# Mutations in a minibinder against barstar

The target is barstar (barnase inhibitor) from Comamonadaceae.

Target sequence: MPITGPQYLIELHGVRDMDAFTSAFNTGLINAAGGHWGGNWDAFNDYLSWPAEDSYTLILDGWTSCNALGERDLAIFEGILASNPHVLVRLT

Starting binder: PPEEIEIIINQIRLAALAAIKRIMIRARKNKKKHGHHHHHHDEEVRRAITTIITITIIIIRIIREAARQQQ

Computed backbone of the complex, before any changes:
């Protein structure tokens, strides 16, 4: 399947805490949109949701080595991704 | 908006994303409880994660091929 829309690389290799996790998303996605994410999950959802009519891809590079999220934060992160179907996810 | 097939594929990827991390979180709790002498447990965890990734890739290829044959 061809990938539609832009692709954003989120570098997560060895990321072990929430500060590094937010920095990876700021560097790979949110700064380019003129925003800054400080770790609030409602704000994260706002950044991912725009624009809802155009797909884009998040490449979560190093997901298997990323140890930043506990079970609660993982559930929130997964839920936000699931509620934004225009945001396509790839694990590398 | 993505096609229905891409929505299904994305849901499968999200399931893999969550499963991988739940395995790693549980493995970390087990290491704290049992210490370092459980090195075979670490290899089982790595193998389980690799299996999830492999199965996910295979499922996505099957879904894409089925969709292509309908064209």
């Amino acid at each position: 399947m061809p990938i539609t829309g832009p692709q954003y690389l989120i570098e997560l290799h060895g990321v072990r805490d929430m500060d590094a996790f937010t920095s990876a998303f700021n560097t790979g996605l949110i700064n380019a949109a003129g925003g800054h994410w400080g770790g609030n999950w409602d704000a994260f959802n706002d950044y991912l949701s725009w624009p809802a009519e155009d797909s884009y891809t998040l490449i979560l590079d190093g997901w298997t080595s990323c140890n930043a999220l506990g079970e609660r934060d993982l559930a929130i992160f997964e839920g936000i991704l699931a509620s934004n179907p225009h945001v396509l996810v790839r694990l590398t | 908006p993505p096609e229905e097939i891409e929505i299904i594929i994305n849901q499968i990827r999200l399931a893999a994303l969550a499963a991988i991390k739940r395995i790693m979180i549980r493995a970390r709790k087990n290491k704290k409880k049992h210490g370092h002498h459980h090195h075979h447990h670490d290899e089982e965890v790595r193998r389980a994660i690799t299996t999830i990734i492999t199965i996910t890739i295979i499922i996505i290829r099957i879904i894409r091929e089925a969709a292509r044959q309908q064209q």

All structures and changes in binding described here come from computer prediction, and none has been measured in the lab.

## Around the target's Trp63 and Arg90

The first variant is p.Leu17Arg, with the starting design as the reference. Leu17, on the binder's first helix, lies against the target's Trp63, Phe77 and Leu91, and its backbone hydrogen-bonds to Trp63. Modelled in complex with the target, this variant is seemingly a weaker binder. It has no reliable placement, so its contacts are unknown, but burying a charge in so hydrophobic a pocket is probably costly.

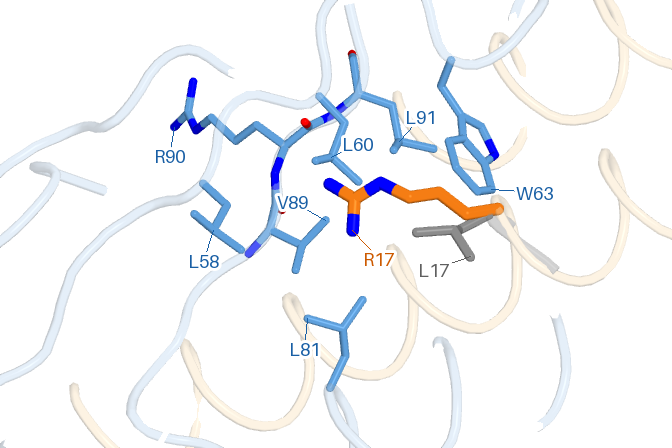
Binder p.Leu17Arg, laid onto the reference's pose near target Trp63, Leu81 and Leu91, with the old side chain gray, the new one orange and target residues blue. Only one of the repeated predictions is pictured each time, with dashes for its possible hydrogen bonds; some don't hold up in repeat predictions, and the text doesn't count them.

The variant p.Arg13Gly/p.Leu17Phe changes the same leucine along with binder Arg13, which rests against the target's like-charged Arg90. After these mutations, the binder is predicted to hold the target more loosely than the reference does. Its placement is again uncertain. Phenylalanine may crowd the pocket, or glycine may weaken the helix; the effects cannot be separated.

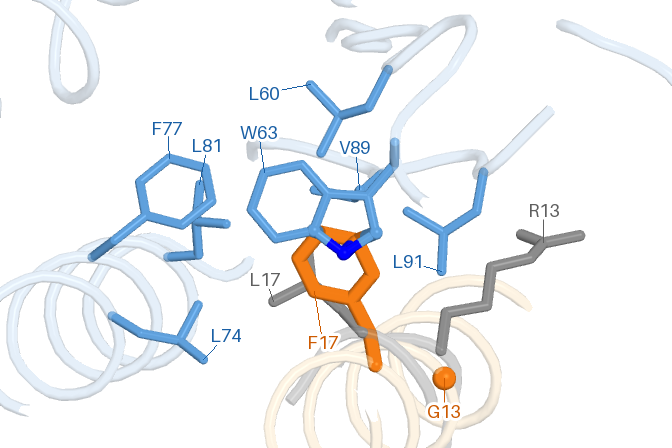
Binder p.Arg13Gly/p.Leu17Phe, with target Trp63, Phe77, Val89 and Leu91.

In p.Arg13Gln/p.His34Asn, the arginine beside target Arg90 changes together with binder His34, which has no lasting contact with the target. Introduce this pair and the model shows no real shift in binding. Binder Gln13 leans on target Val89, while Asn34 stays clear. Any relief from charge repulsion may be offset by the lost contact with Arg90.

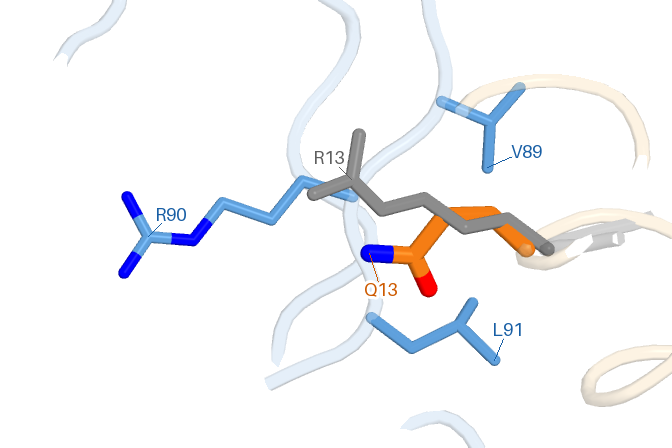
Binder p.Arg13Gln, with target Val89, Arg90 and Leu91.

The variant p.Arg13Lys/p.Ile53Met keeps the positive charge at binder position 13 and replaces Ile53, a second-helix residue that only grazes target Thr64. Its predicted binding resembles that of the reference. Binder Lys13 touches target Val89 and hydrogen-bonds to its backbone, while Met53 makes no stable contact. Elsewhere, binder Ile7 reaches target Pro85 and binder Ile20 leaves target Trp63. These small exchanges may cancel out.

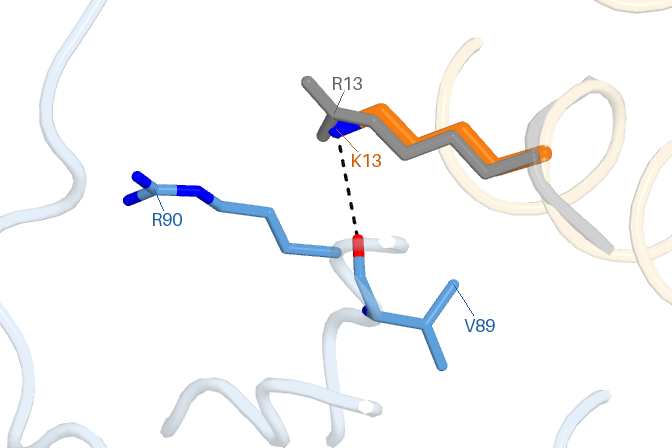
Binder p.Arg13Lys, with target Val89 and Arg90.

## The first helix and the target surface beside it

The mutation p.Ile9Val shortens a binder side chain that makes no consistent contact with the target. Following it, the target is expected to be bound less well than by the reference. The model finds no dependable pose, and the contacts do not explain the decline. The starting design remains the reference.

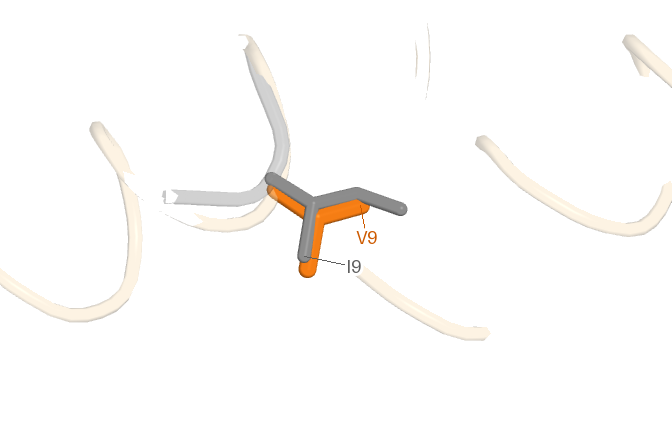
Binder p.Ile9Val, with no target residue close enough to draw.

Next comes p.Gln11Met/p.Leu14Ile. Binder Gln11 has no settled partner, while Leu14 sits against the target's Leu81, Ala82 and Val89. In the modelled complex, this variant appears to be a far stronger binder, and it becomes the reference.

Binder Met11 now covers target Ala82, and Ile14 lies against target Glu78 and Leu81. Binder Ile7 gains target Pro85 and binder Lys21 adds side-chain contact with target Thr64, while binder Ile20 loses target Trp63 and Thr64. The pair plausibly spreads nonpolar contact along the target's helix, though neither mutation can be credited alone.

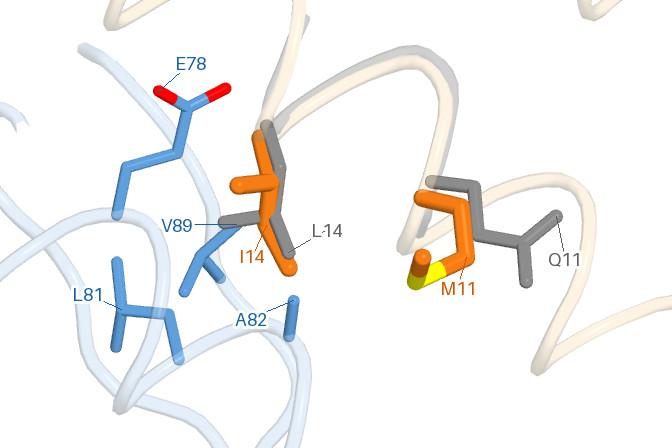
Binder p.Gln11Met/p.Leu14Ile, with target Glu78, Leu81, Ala82 and Val89.

The mutation p.Lys21Gly removes a binder side chain that touches target Trp63, Thr64 and Leu74 and hydrogen-bonds to the backbone of Trp63, Thr64 and Cys66. After it, the binder is predicted to grip the target more tightly than the reference does. It is carried forward alongside Met11 and Ile14.

Binder Gly21 only brushes target Trp63 and Leu74, but its neighbors gain: binder Ile20 and Met24 reach Trp63, and Ile25 reaches Leu74. The lysine may have propped the helix away from this hydrophobic surface. Its hydrogen bonds may also have been too weak to repay stripping water from its charge.

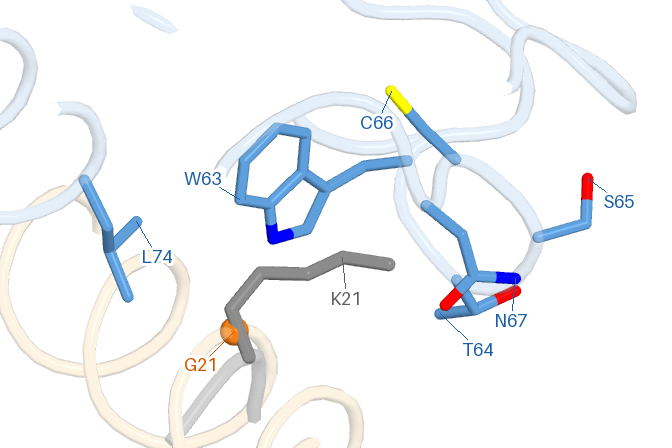
Binder p.Lys21Gly, with target Trp63, Thr64, Cys66 and Leu74.

## The target's C-terminal strand and Trp63–Asn67 loop

The variant p.Arg13Gln takes away the binder charge beside target Arg90, this time as a lone mutation. Introduce it and predicted binding stays about level with the reference. Binder Gln13 and Ile14 both meet target Val89, while Ile14 loses target Glu78 and binder Ile7 loses target Pro85. The neighboring like charges seem to cost little overall.

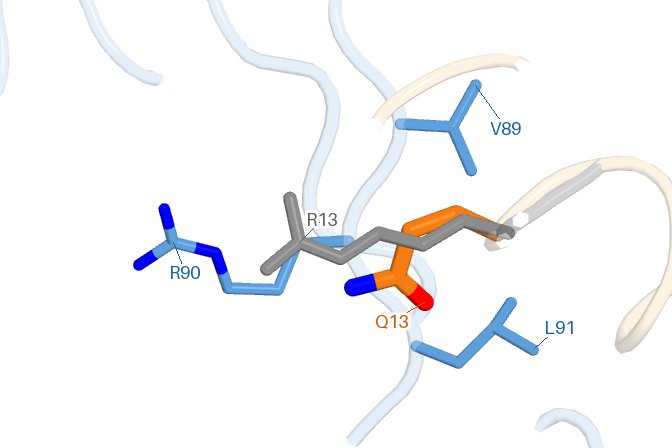
Binder p.Arg13Gln, with target Val89, Arg90 and Leu91.

The mutation p.Asn10Leu replaces a binder asparagine that hydrogen-bonds to the backbone of target Val87 and Val89 and rests against Leu88. Computed binding by this variant trails far behind that of the reference, and no trustworthy pose emerges. Leucine is close to asparagine in size but cannot form side-chain hydrogen bonds, so it would probably cover the strand's polar backbone groups without satisfying them.

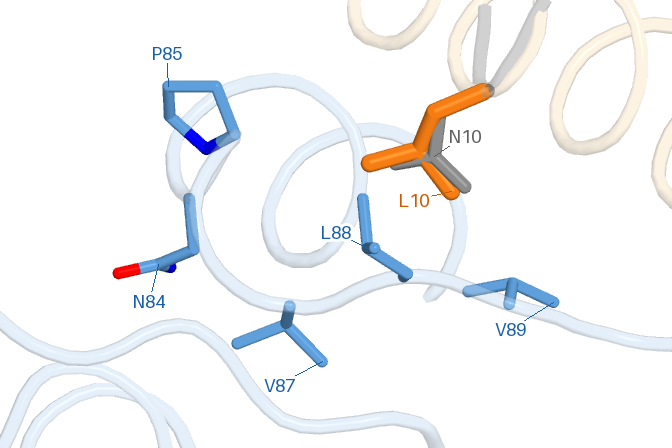
Binder p.Asn10Leu, laid onto the reference's pose near target Val87, Leu88 and Val89.

The mutation p.Lys32Glu reverses a charge further along the binder's first helix, where the lysine has no regular contact with the target. Following it, the target is expected to be bound about as well as by the reference. The glutamate also stays free, which likely explains why its charge matters little.

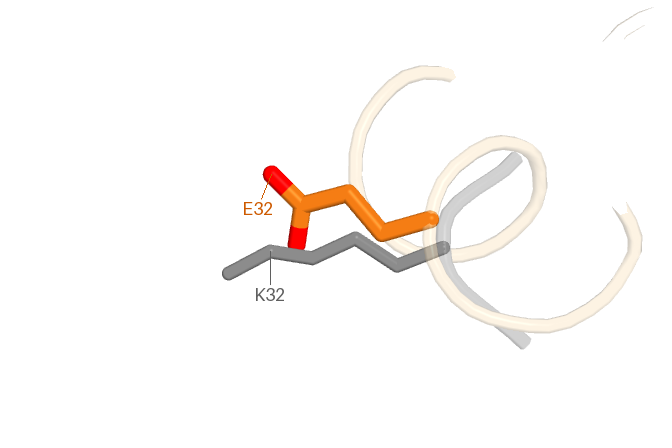
Binder p.Lys32Glu, with no target residue close enough to draw.

In p.Met24His, a polar ring replaces a binder methionine that lies on target Trp63 and Thr64. Modelled with the target, this variant is seemingly no different as a binder. Binder His24 hydrogen-bonds to the backbone of target Thr64 and touches Asn67, while binder Leu17 picks up target Leu81. At this loop, polar contact appears to be an even trade for hydrophobic packing.

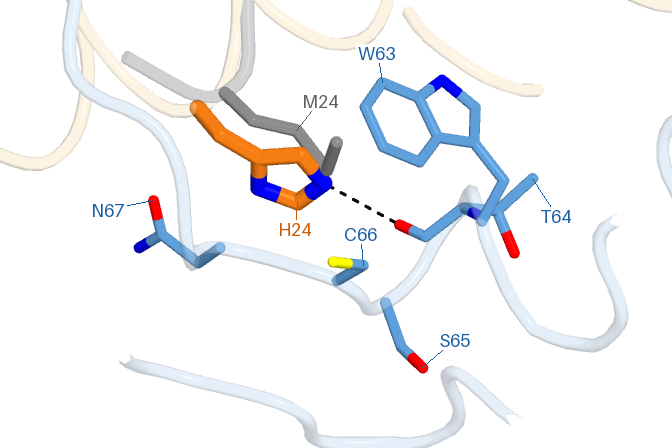
Binder p.Met24His, with target Trp63, Thr64 and Asn67.

The variant p.Asn10Ser puts a shorter side chain in place of the binder asparagine bonded to the backbone of target Val87 and Val89. After this mutation, the binder is predicted to hold on about as tightly as the reference does.

Binder Ser10 keeps the hydrogen bond to target Val89 and the contact with Leu88, but gives up the bond to Val87. Binder Glu6, Met11 and Ile14 gain target Leu88, Pro85 and Val89, respectively. Taken with the leucine variant, this suggests that the position needs a compact side chain able to hydrogen-bond to the strand.

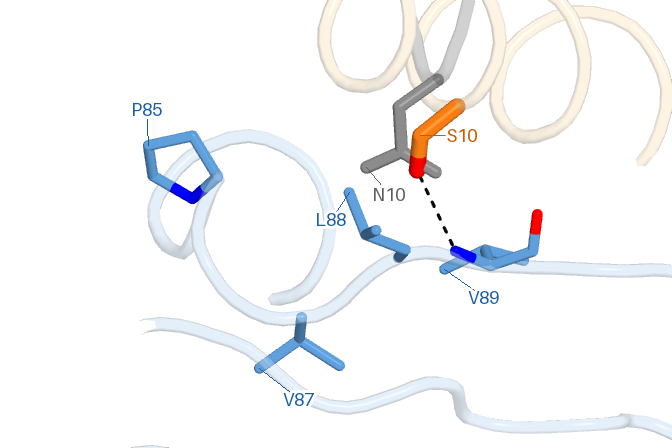
Binder p.Asn10Ser, with target Val87, Leu88 and Val89.

The variant p.Arg13Gln/p.Met24His replaces both the binder arginine beside target Arg90 and the methionine on target Trp63 and Thr64. Introduce them together and the prediction is no appreciable change in binding. Each new residue repeats the contacts it makes alone, and binder Ile53 now reaches target Thr64 and Leu91. As with Gln13 alone, binder Ile14 trades target Glu78 for Val89, and binder Ile7 leaves target Pro85. The two even trades apparently remain even when combined.

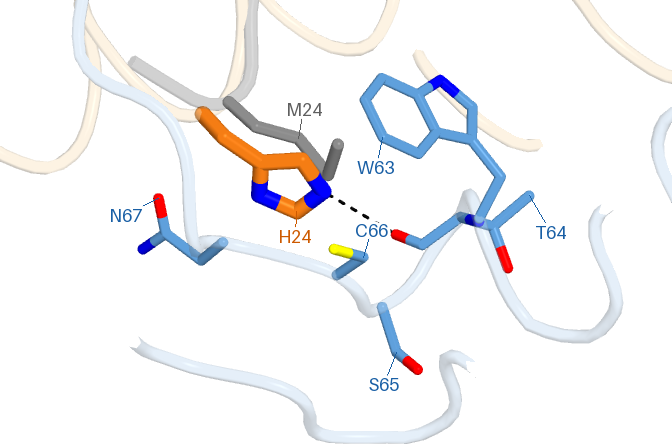
Binder p.Met24His, with target Trp63, Thr64 and Asn67.

## The second helix and the margins of the interface

The variant p.Ile9Val/p.Ile57Thr changes an isoleucine on each binder helix, neither in sustained contact with the target. Its modelled binding is similar to that of the reference, and both new residues remain out of contact. The earlier decline with Val9 therefore seems to depend on context: the improved interface may tolerate it better, although an effect of Thr57 cannot be excluded.

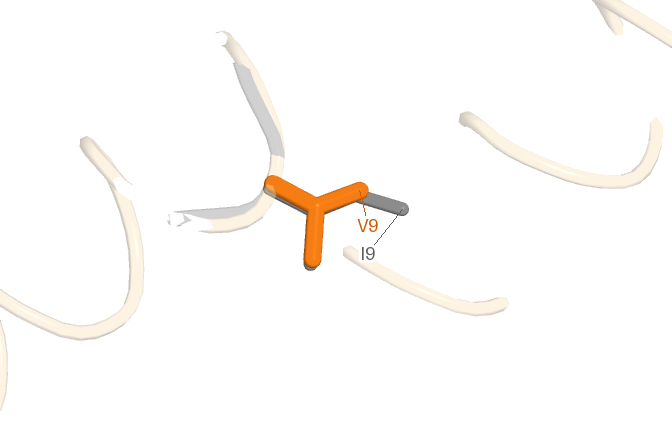
Binder p.Ile9Val, with no target residue close enough to draw.

The mutation p.Gln69Arg adds a charge near the binder's C-terminus, where the glutamine does not engage the target. Following it, the target is predicted to be bound much as it is by the reference. The arginine finds no partner and is probably too distant to matter.

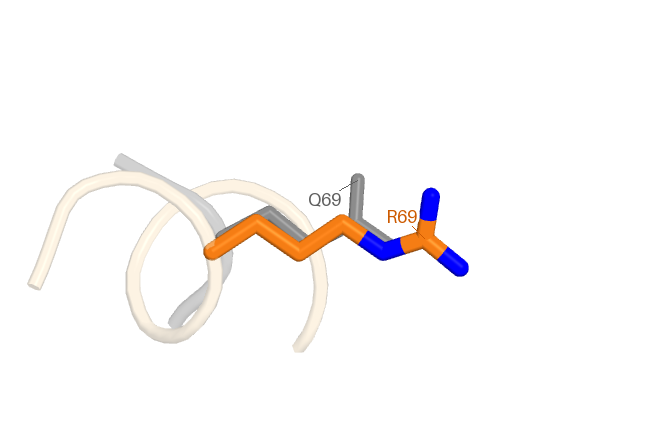
Binder p.Gln69Arg, with no target residue close enough to draw.

In p.Ile55Thr, a polar residue replaces a binder isoleucine on the second helix that lies outside the interface. In the modelled complex, this variant appears neither stronger nor weaker as a binder. The threonine also stays off the target, so the binding surface is presumably undisturbed.

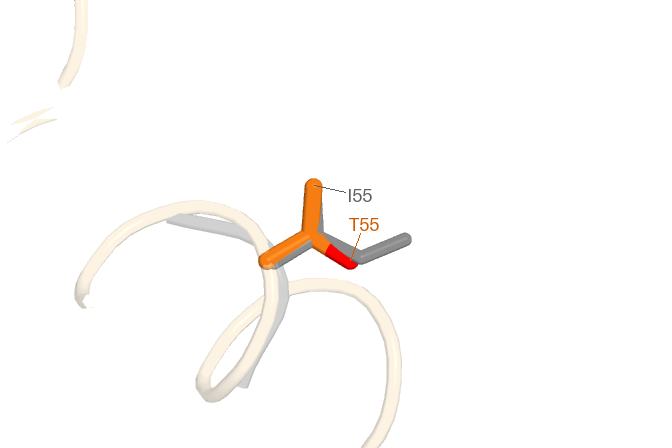
Binder p.Ile55Thr, with no target residue close enough to draw.

## What the predictions favor

The best design is p.Gln11Met/p.Leu14Ile/p.Lys21Gly. It has a confidently modelled interface and is predicted to bind far better than the starting design.

Final binder: PPEEIEIIINMIRIAALAAIGRIMIRARKNKKKHGHHHHHHDEEVRRAITTIITITIIIIRIIREAARQQQ

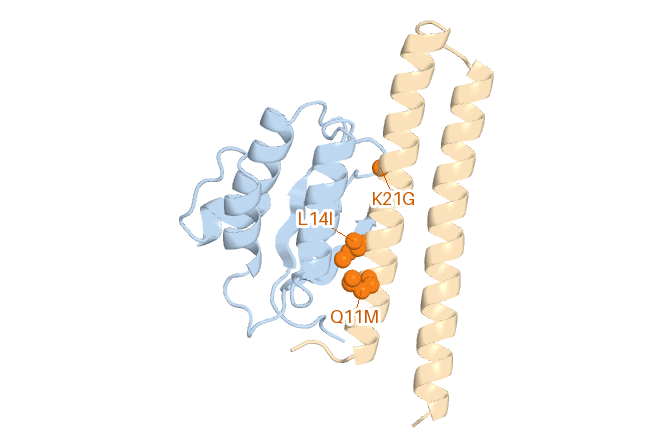
The whole final complex, with the target pale blue, the binder pale orange and the side chains that differ from the start shown as orange spheres.

The predictions favor a single binder helix laid closely along the target's hydrophobic surface. They favor leucine at binder position 17, against target Trp63, Phe77 and Leu91, and methionine with isoleucine at positions 11 and 14, covering target Ala82, Glu78 and Leu81. Glycine outperforms lysine at binder position 21, apparently by letting Ile20, Met24 and Ile25 reach target Trp63 and Leu74. Binder position 10 is best kept small and polar, with asparagine or serine bonding to the backbone of the target's strand.

In the final model, binder Arg22 and Lys29 form salt bridges with target Glu78 and Glu71, and binder Arg28 hydrogen-bonds to target Asn67 and the Leu69 backbone, though no variant tests these residues. Binder position 13 accepts arginine, lysine or glutamine, position 24 accepts methionine or histidine, and most mutations away from the interface have little predicted effect.

The models argue against leucine at binder position 10, arginine at 17 and a long, charged side chain at 21. They also disfavor glycine at 13 combined with phenylalanine at 17.